Substitutions in an antibody Fv designed against dihydroneopterin aldolase

The starting design was an antibody Fv set against a loop-rich patch of dihydroneopterin aldolase from Sphingomonadales. All structures and changes in binding described here came from computation, not from measurement.

Target sequence: MVPDRLKVRQSRILLDSLDVMTDIGFHEFEVGNPQRLLVTVEIWLEDVAPPADDDHGSAWNYDFLRSEVVRIAQERRYNLQETLVHAIFDRVAASRGVKALRVRSVKPDIYPDAAGVGVEIASYSGRSPE

Starting design: VH: DVQLQESGPSLVKPSQTLSLTCSVTGDSSSFGMWSWIRKFPGNRLEYMGYVFINGDAGYNPSLKSRISITRDTSKNQYYLDLNSVTTEDTATYYCANGGMDYWGQGTLVTVSA VL: DIVLTQSPATLSVTPGNSVSLSCRASQSVEDNLHWYQQKSHESPRLLIKAKGSRASGIPSRFSGSGSGTDFTLSINSVETEDFGMYFCQQLYSMPRTFGGGTKLEIK

Computed backbone of the complex, before any changes:
Amino acid sequence: MVPDRLKVRQSRILLDSLDVMTDIGFHEFEVGNPQRLLVTVEIWLEDVAPPADDDHGSAWNYDFLRSEVVRIAQERRYNLQETLVHAIFDRVAASRGVKALRVRSVKPDIYPDAAGVGVEIASYSGRSPE
Amino acid sequence: DVQLQESGPSLVKPSQTLSLTCSVTGDSSSFGMWSWIRKFPGNRLEYMGYVFINGDAGYNPSLKSRISITRDTSKNQYYLDLNSVTTEDTATYYCANGGMDYWGQGTLVTVSA
Amino acid sequence: DIVLTQSPATLSVTPGNSVSLSCRASQSVEDNLHWYQQKSHESPRLLIKAKGSRASGIPSRFSGSGSGTDFTLSINSVETEDFGMYFCQQLYSMPRTFGGGTKLEIK
Repeated sequence: MVPDRLKVRQSRILLDSLDVMTDIGFHEFEVGNPQRLLVTVEIWLEDVAPPADDDHGSAWNYDFLRSEVVRIAQERRYNLQETLVHAIFDRVAASRGVKALRVRSVKPDIYPDAAGVGVEIASYSGRSPE
Repeated sequence: DVQLQESGPSLVKPSQTLSLTCSVTGDSSSFGMWSWIRKFPGNRLEYMGYVFINGDAGYNPSLKSRISITRDTSKNQYYLDLNSVTTEDTATYYCANGGMDYWGQGTLVTVSA
Repeated sequence: DIVLTQSPATLSVTPGNSVSLSCRASQSVEDNLHWYQQKSHESPRLLIKAKGSRASGIPSRFSGSGSGTDFTLSINSVETEDFGMYFCQQLYSMPRTFGGGTKLEIK
């Protein structure tokens, strides 16, 4: 029997720094010249209980999450990372069982003296949802 | 500066697969996206799809069940495969970069029994 | 798919006069619209890039304007080398569709 202090309180799905080629950027020279983005999606689940069985039908579909991020990033051209990040957020927020959500996009190749530059949005305040 | 050249058969029979190659020469190091376009008799242009340098591809939905666009970065070549062709696929086929400022000369493909 | 409607289908002009060609999109493409010239037996030539700037090497008599759904290609003082087909293309969403074209011919 798991003591109460060690019971699972949060469960999340993480798509961590997915490397996506995207036609993005405000400047004319960026049109048709895709850039690499690192996209992170973090989903806190309403249901923190372990799966009832070891069956893929009971678990989050990671392949679906990845393919939707790629589809959204590549189905159209974007001027701003903010627009792309909000589109991903809205798509994932429509899913069942989402308690909280964070989406980040980073251009890792812009500045030689920075790891990257990007945009992050979250459905919650502070360091993590409560 | 880059140069693009389409190559492949000029005549294909109905129901066969049309396969074309786009060969890229010159300094292509800054290009990460390549496109296929075709022009039908009667001056109608159709965007067929693209491939990114990392292998991800996107297709015109009207062709999605029949089309494949791939690449070989070591040869700097980009490939179009169109399955199950009919006479309605008779067109001049072009490759172009993602910015659409460089085009091949085009190759006429006739689909005829 | 985003449909681009070009008008007129044919435009007859005396060299030296100016013309405007229209391209209308079925939904907003923001400023992601290209213009091309295609002469007989040649590949398309990019004239106007997205956001309305001229492509490299294009004479200043060509200019593009518009955003959203309504776009115009203007050719000031048409020259004999300008006759041929003109196409618009949206790069906003897949498929990156073309318009049906406008034929520019000598009057």

Residues are numbered sequentially along each chain, and binder residues are marked VH or VL. VH M33, F52, N54 and D56 covered target M21, P34 and Q74. The second VL loop lay along target F26 to V31, while the first and third met target E75, R76 and R77. Salt bridges joined VL E30 to target R76 and VL R96 to target D23. This design served as the initial reference, the best so far, against which a variant was compared.

The first step combined VH N54I and VL Y92E. The asparagine had rested on target M21, while the tyrosine had packed against and hydrogen-bonded to target R76 and made a backbone hydrogen bond with R77. In the prediction, the mutant looked like a large setback. It could not be placed reliably on the target, so no new contacts explained the result, and neither substitution could be singled out.

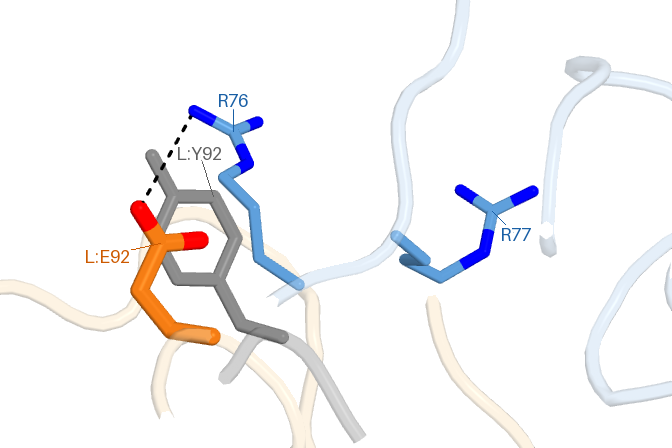
VL Y92E beside target R76 and R77, with the old side chain gray, the new one orange and target residues blue. Throughout, dashed lines are the polar contacts of just the one model drawn; the text goes by what most predictions agree on, which may be fewer bonds.

The next step paired VH N54K, again at the contact with target M21, with VL K51Q. VL K51 had touched target H27 and E28 and hydrogen-bonded to N79 and the F26 backbone, close to the like charge of R77. Predicted affinity was severely compromised. The model found no dependable binding position. Losing the lysine's contacts may have mattered, but so may placing a charge beside the methionine.

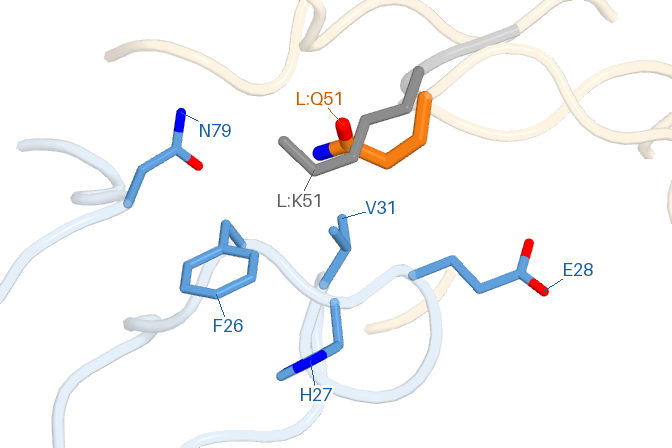
VL K51Q with target F26, H27, E28, V31 and N79.

VL N32D and VL P95L followed. The asparagine had lain against target R77, and the proline had made no lasting target contact. Per the model, the pair probably boosted affinity, and the variant became the reference. VL D32 kept the packing and added a salt bridge to R77, a plausible benefit of placing a carboxylate beside arginine. VL L95 made no steady contact, but neighboring VL M94 gained packing against target E75 and R76, so either substitution could have contributed. VL K51 lost its hydrogen bond to target F26 and its contact with E28.

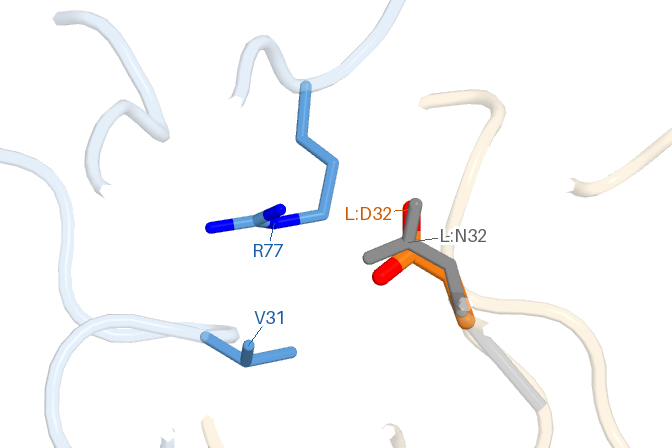
VL N32D with target V31 and R77.

VH G58A altered a position in the second VH loop that had no steady contact with the target. Once it was introduced, the Fv was predicted to become a tighter binder, and the substitution was carried forward. The alanine made no steady contact either, although VL K51 regained target E28 and VL M94 reached target D23. The effect was presumably indirect. Alanine allows fewer backbone conformations than glycine and may have steadied the loop.

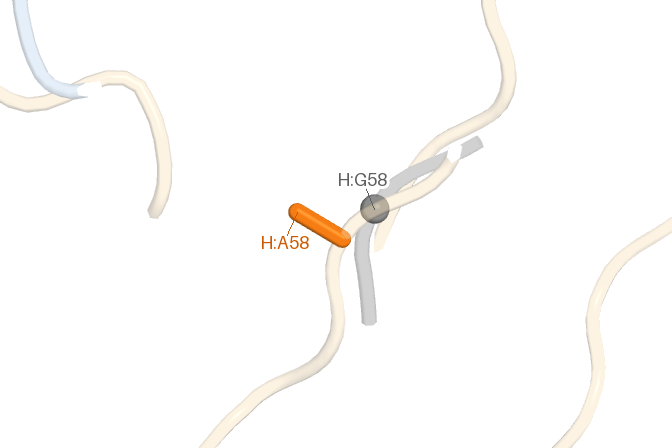
VH G58A, with no target residue near enough to be drawn.

VL K51Y was then combined with VL Y92D. The lysine had contacted target F26, E28 and N79, and the tyrosine had held target R76 and R77. With both introduced, the modelled interaction weakened greatly. VL Y51 packed against F26 and E28 and bonded to the F26 backbone, while VL D92 formed a salt bridge with R76 and kept the backbone bond to R77. However, the Fv shifted, and the hydrogen bonds to target N79 and from VL S53 to target E28 disappeared. The new charge pair apparently could not repay those losses and the missing ring against R76.

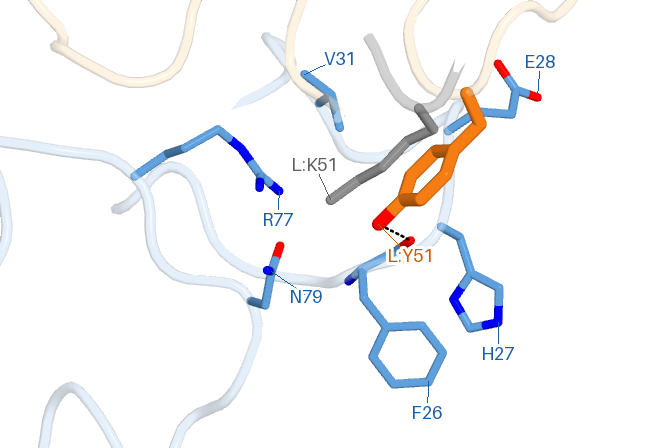
VL K51Y among target F26, H27, E28, V31, R77 and N79.

Another step joined VL S53M to VL Y92D, replacing the serine hydrogen-bonded to target E28 and the tyrosine lying on target R76. For this variant, the interface was computed to bind far worse. No trustworthy arrangement of the complex emerged. Methionine lacks serine's hydroxyl and aspartate lacks tyrosine's broad face, so two supports may have gone at once.

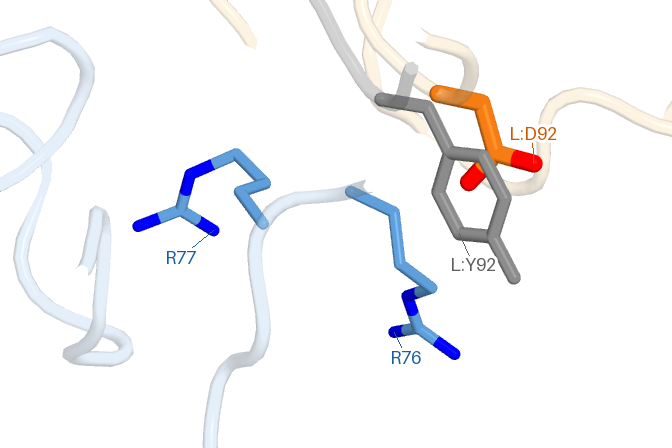
VL Y92D with target R76 and R77, the variant laid onto the earlier design's pose.

VL L91V, made alone, shortened a third-loop side chain that had packed against target V31. The mutant looked like a step backward in the prediction. The valine only grazed target V31 and R77. Both leucine and valine are hydrophobic, so the likely difference was reach.

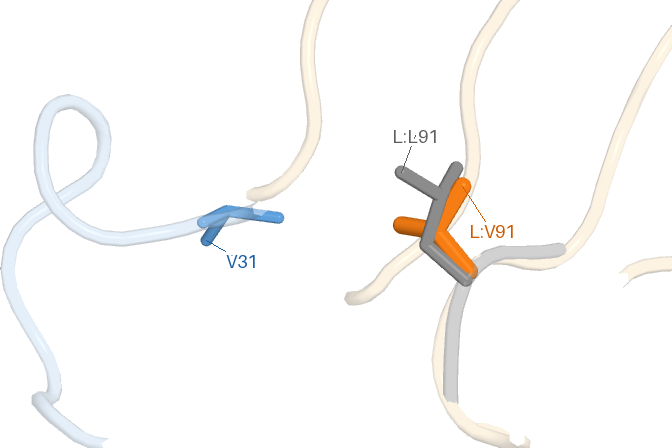
VL L91V beside target V31.

VH Y50W and VL S93R came next. The tyrosine had just brushed target Q74, as the serine had target E75 and R76. Predicted affinity improved, and both substitutions entered the reference. VH W50 now packed against Q74, and nearby VH I53 gained contact with target M21, whereas VL R93 remained at the margin. The larger aromatic ring may have filled spare room, although its effect was not separated from that of the arginine.

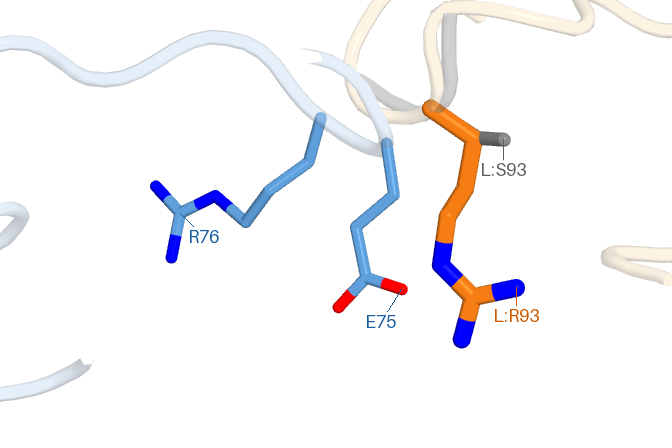
VL S93R near target E75 and R76.

VL D32R was tried together with VL L91V. The aspartate had formed the salt bridge with target R77, and the leucine had covered target V31. Per the model, the pair probably lowered affinity by a wide margin. VL R32 put positive charge next to R77, VL V91 lost the V31 packing, and the bridge from VL E30 to target R76 broke. The drop exceeded that for L91V alone on the previous reference, suggesting an added cost from charge repulsion.

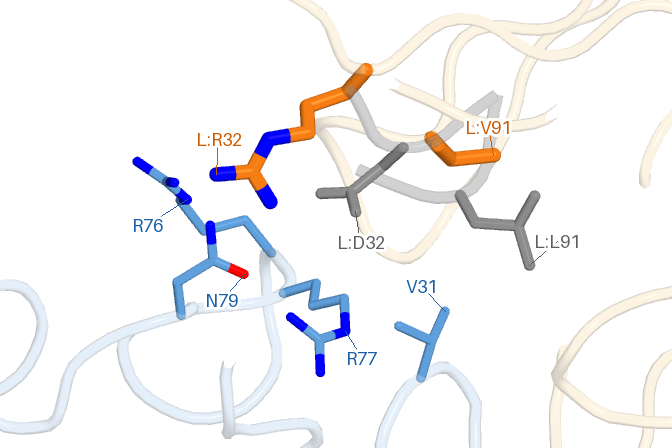
VL D32R and VL L91V with target V31, R76, R77 and N79.

VL M94N replaced a methionine that had spread across target D23, Q74, E75 and R76 and made a backbone hydrogen bond with E75. Once it was introduced, the Fv was expected to be a much weaker binder. The asparagine kept only the E75 contacts, the Fv shifted, and VH W50, I53 and N54 lost their packing on target Q74 or M21. The long, flexible methionine had probably helped seat both chains in a way that a short polar amide could not.

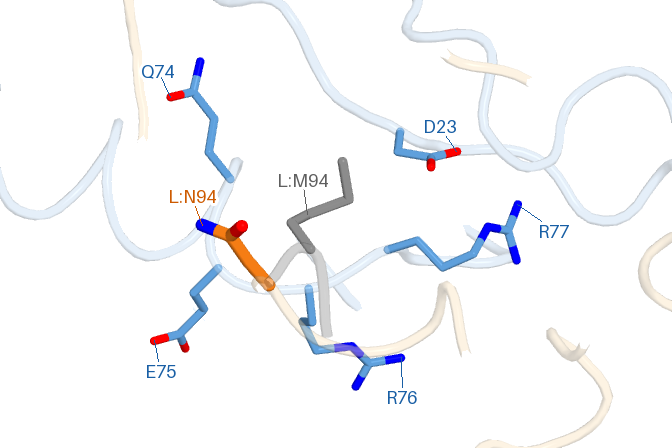
VL M94N with target D23, Q74, E75, R76 and R77.

VH F31L and VH G99H changed two residues with only faint contacts, the phenylalanine to target N33 and the glycine to target V31 and G32. The predicted interaction persisted essentially unaltered, and the reference was retained. The leucine stayed peripheral. The histidine packed against V31, made a backbone hydrogen bond with G32 and bonded to target E28, while VH M33 also reached G32. VL S53, however, lost its own bond to E28. That exchange, along with the cost of removing water from polar groups, may have cancelled the gains.

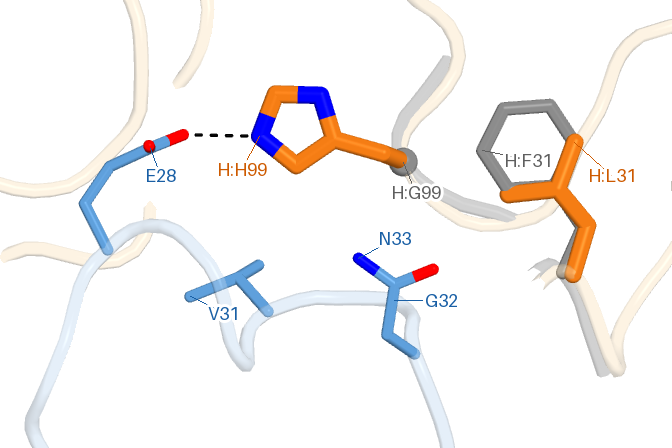
VH G99H and VH F31L with target E28, V31, G32 and N33.

VH G98L added a side chain in the third VH loop, where glycine had scarcely met target G32. For this variant, the modelled interface bound far worse. The leucine reached target P34, but VH F52 lost target P34 and Q74, and VH I53 lost target M21. The added bulk seemed to displace more useful packing than it supplied.

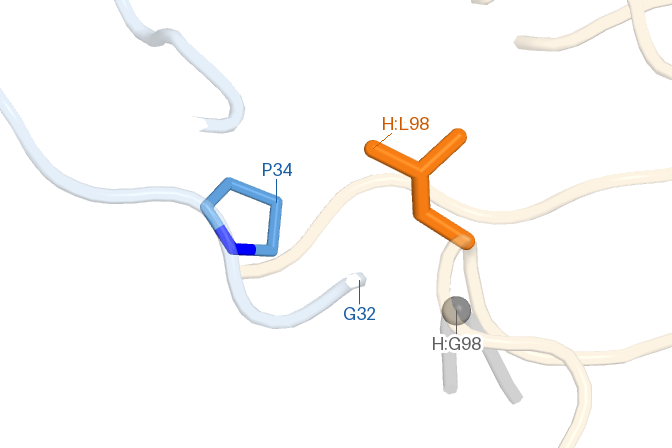
VH G98L beside target G32 and P34.

VL K51R and VL S53Y replaced the lysine contacting target F26, E28 and N79 and the serine bonded to E28. As modelled, the mutant looked like a step backward. The arginine kept F26 and N79 and added a bond to the F26 backbone, but no longer packed against E28. The tyrosine lay against E28 without hydrogen-bonding to it. Poorer polar pairing with this glutamate was a possible cause, though neither substitution was tested alone.

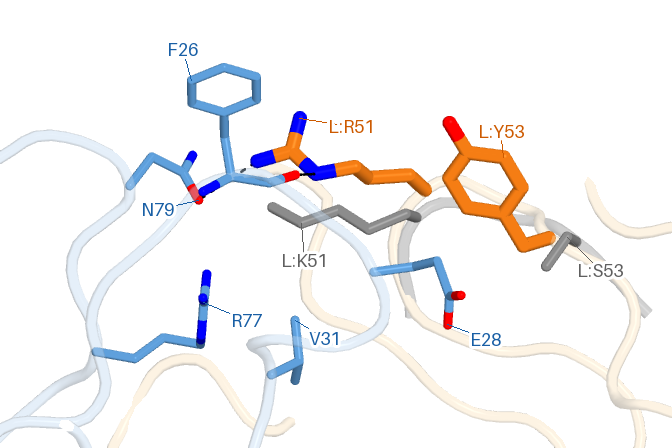
VL K51R and VL S53Y with target F26, E28, V31, R77 and N79.

VH G98D was combined with VL Y92D, changing the glycine near target G32 and the tyrosine at target R76 and R77. Computed affinity was badly compromised. The Fv moved, leaving VL D92 without steady contact and VH D98 only skimming target R71 and E75. VH I53 and N54 both lost target M21. Removing the ring, introducing charge at the glycine position, or both could have unseated the complex.

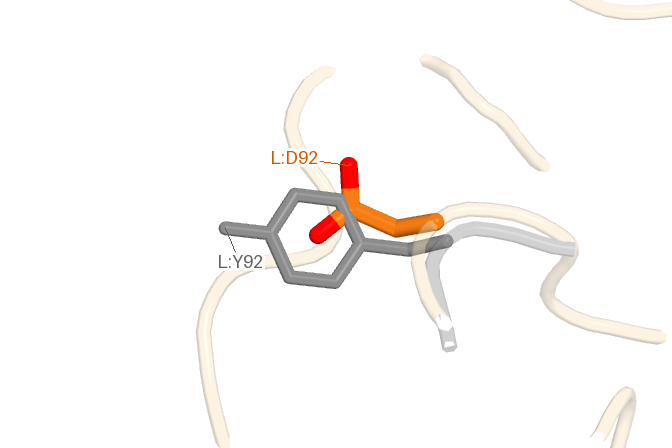
VL Y92D with the old binder laid onto the new pose and no target residue near enough to be drawn.

The best design overall carried VH Y50W and G58A with VL N32D, S93R and P95L. It was predicted to bind far better than the start, and its interface was modelled with confidence.

Final design: VH: DVQLQESGPSLVKPSQTLSLTCSVTGDSSSFGMWSWIRKFPGNRLEYMGWVFINGDAAYNPSLKSRISITRDTSKNQYYLDLNSVTTEDTATYYCANGGMDYWGQGTLVTVSA VL: DIVLTQSPATLSVTPGNSVSLSCRASQSVEDDLHWYQQKSHESPRLLIKAKGSRASGIPSRFSGSGSGTDFTLSINSVETEDFGMYFCQQLYRMLRTFGGGTKLEIK

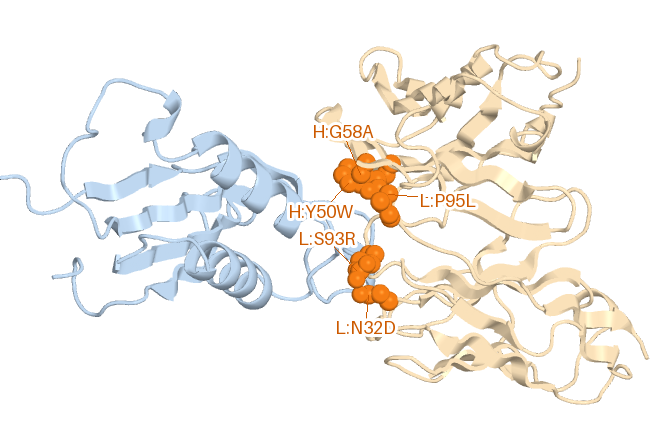
The whole final complex, with the target pale blue, the binder pale orange and side chains that differ from the start as orange spheres.

The predictions favored a binder that met target R76 and R77 with acids at VL 30 and 32 and a tyrosine at VL 92. They also favored long hydrophobic side chains at VL 91 and 94, leucine reaching target V31 and methionine spanning target D23 and Q74 to R76. In the best model, VL R96 paired with target D23, and VL K49, K51 and S53 offered positive charges and a hydroxyl around target E28. Aromatic VH W50 and F52, with their neighbors, covered target M21, P34 and Q74, while alanine was preferred to glycine at VH 58.

The changes to avoid, on these predictions, were shorter side chains at VL 91 or 94, bulk at VH 98 and probably positive charge at VL 32. Every variant with an acid at VL 92 or a replacement at VL 51, VL 53 or VH 54 also fared worse, although each carried a second substitution. A new contact was not enough to raise predicted affinity when it came at the expense of the packing that seated the Fv.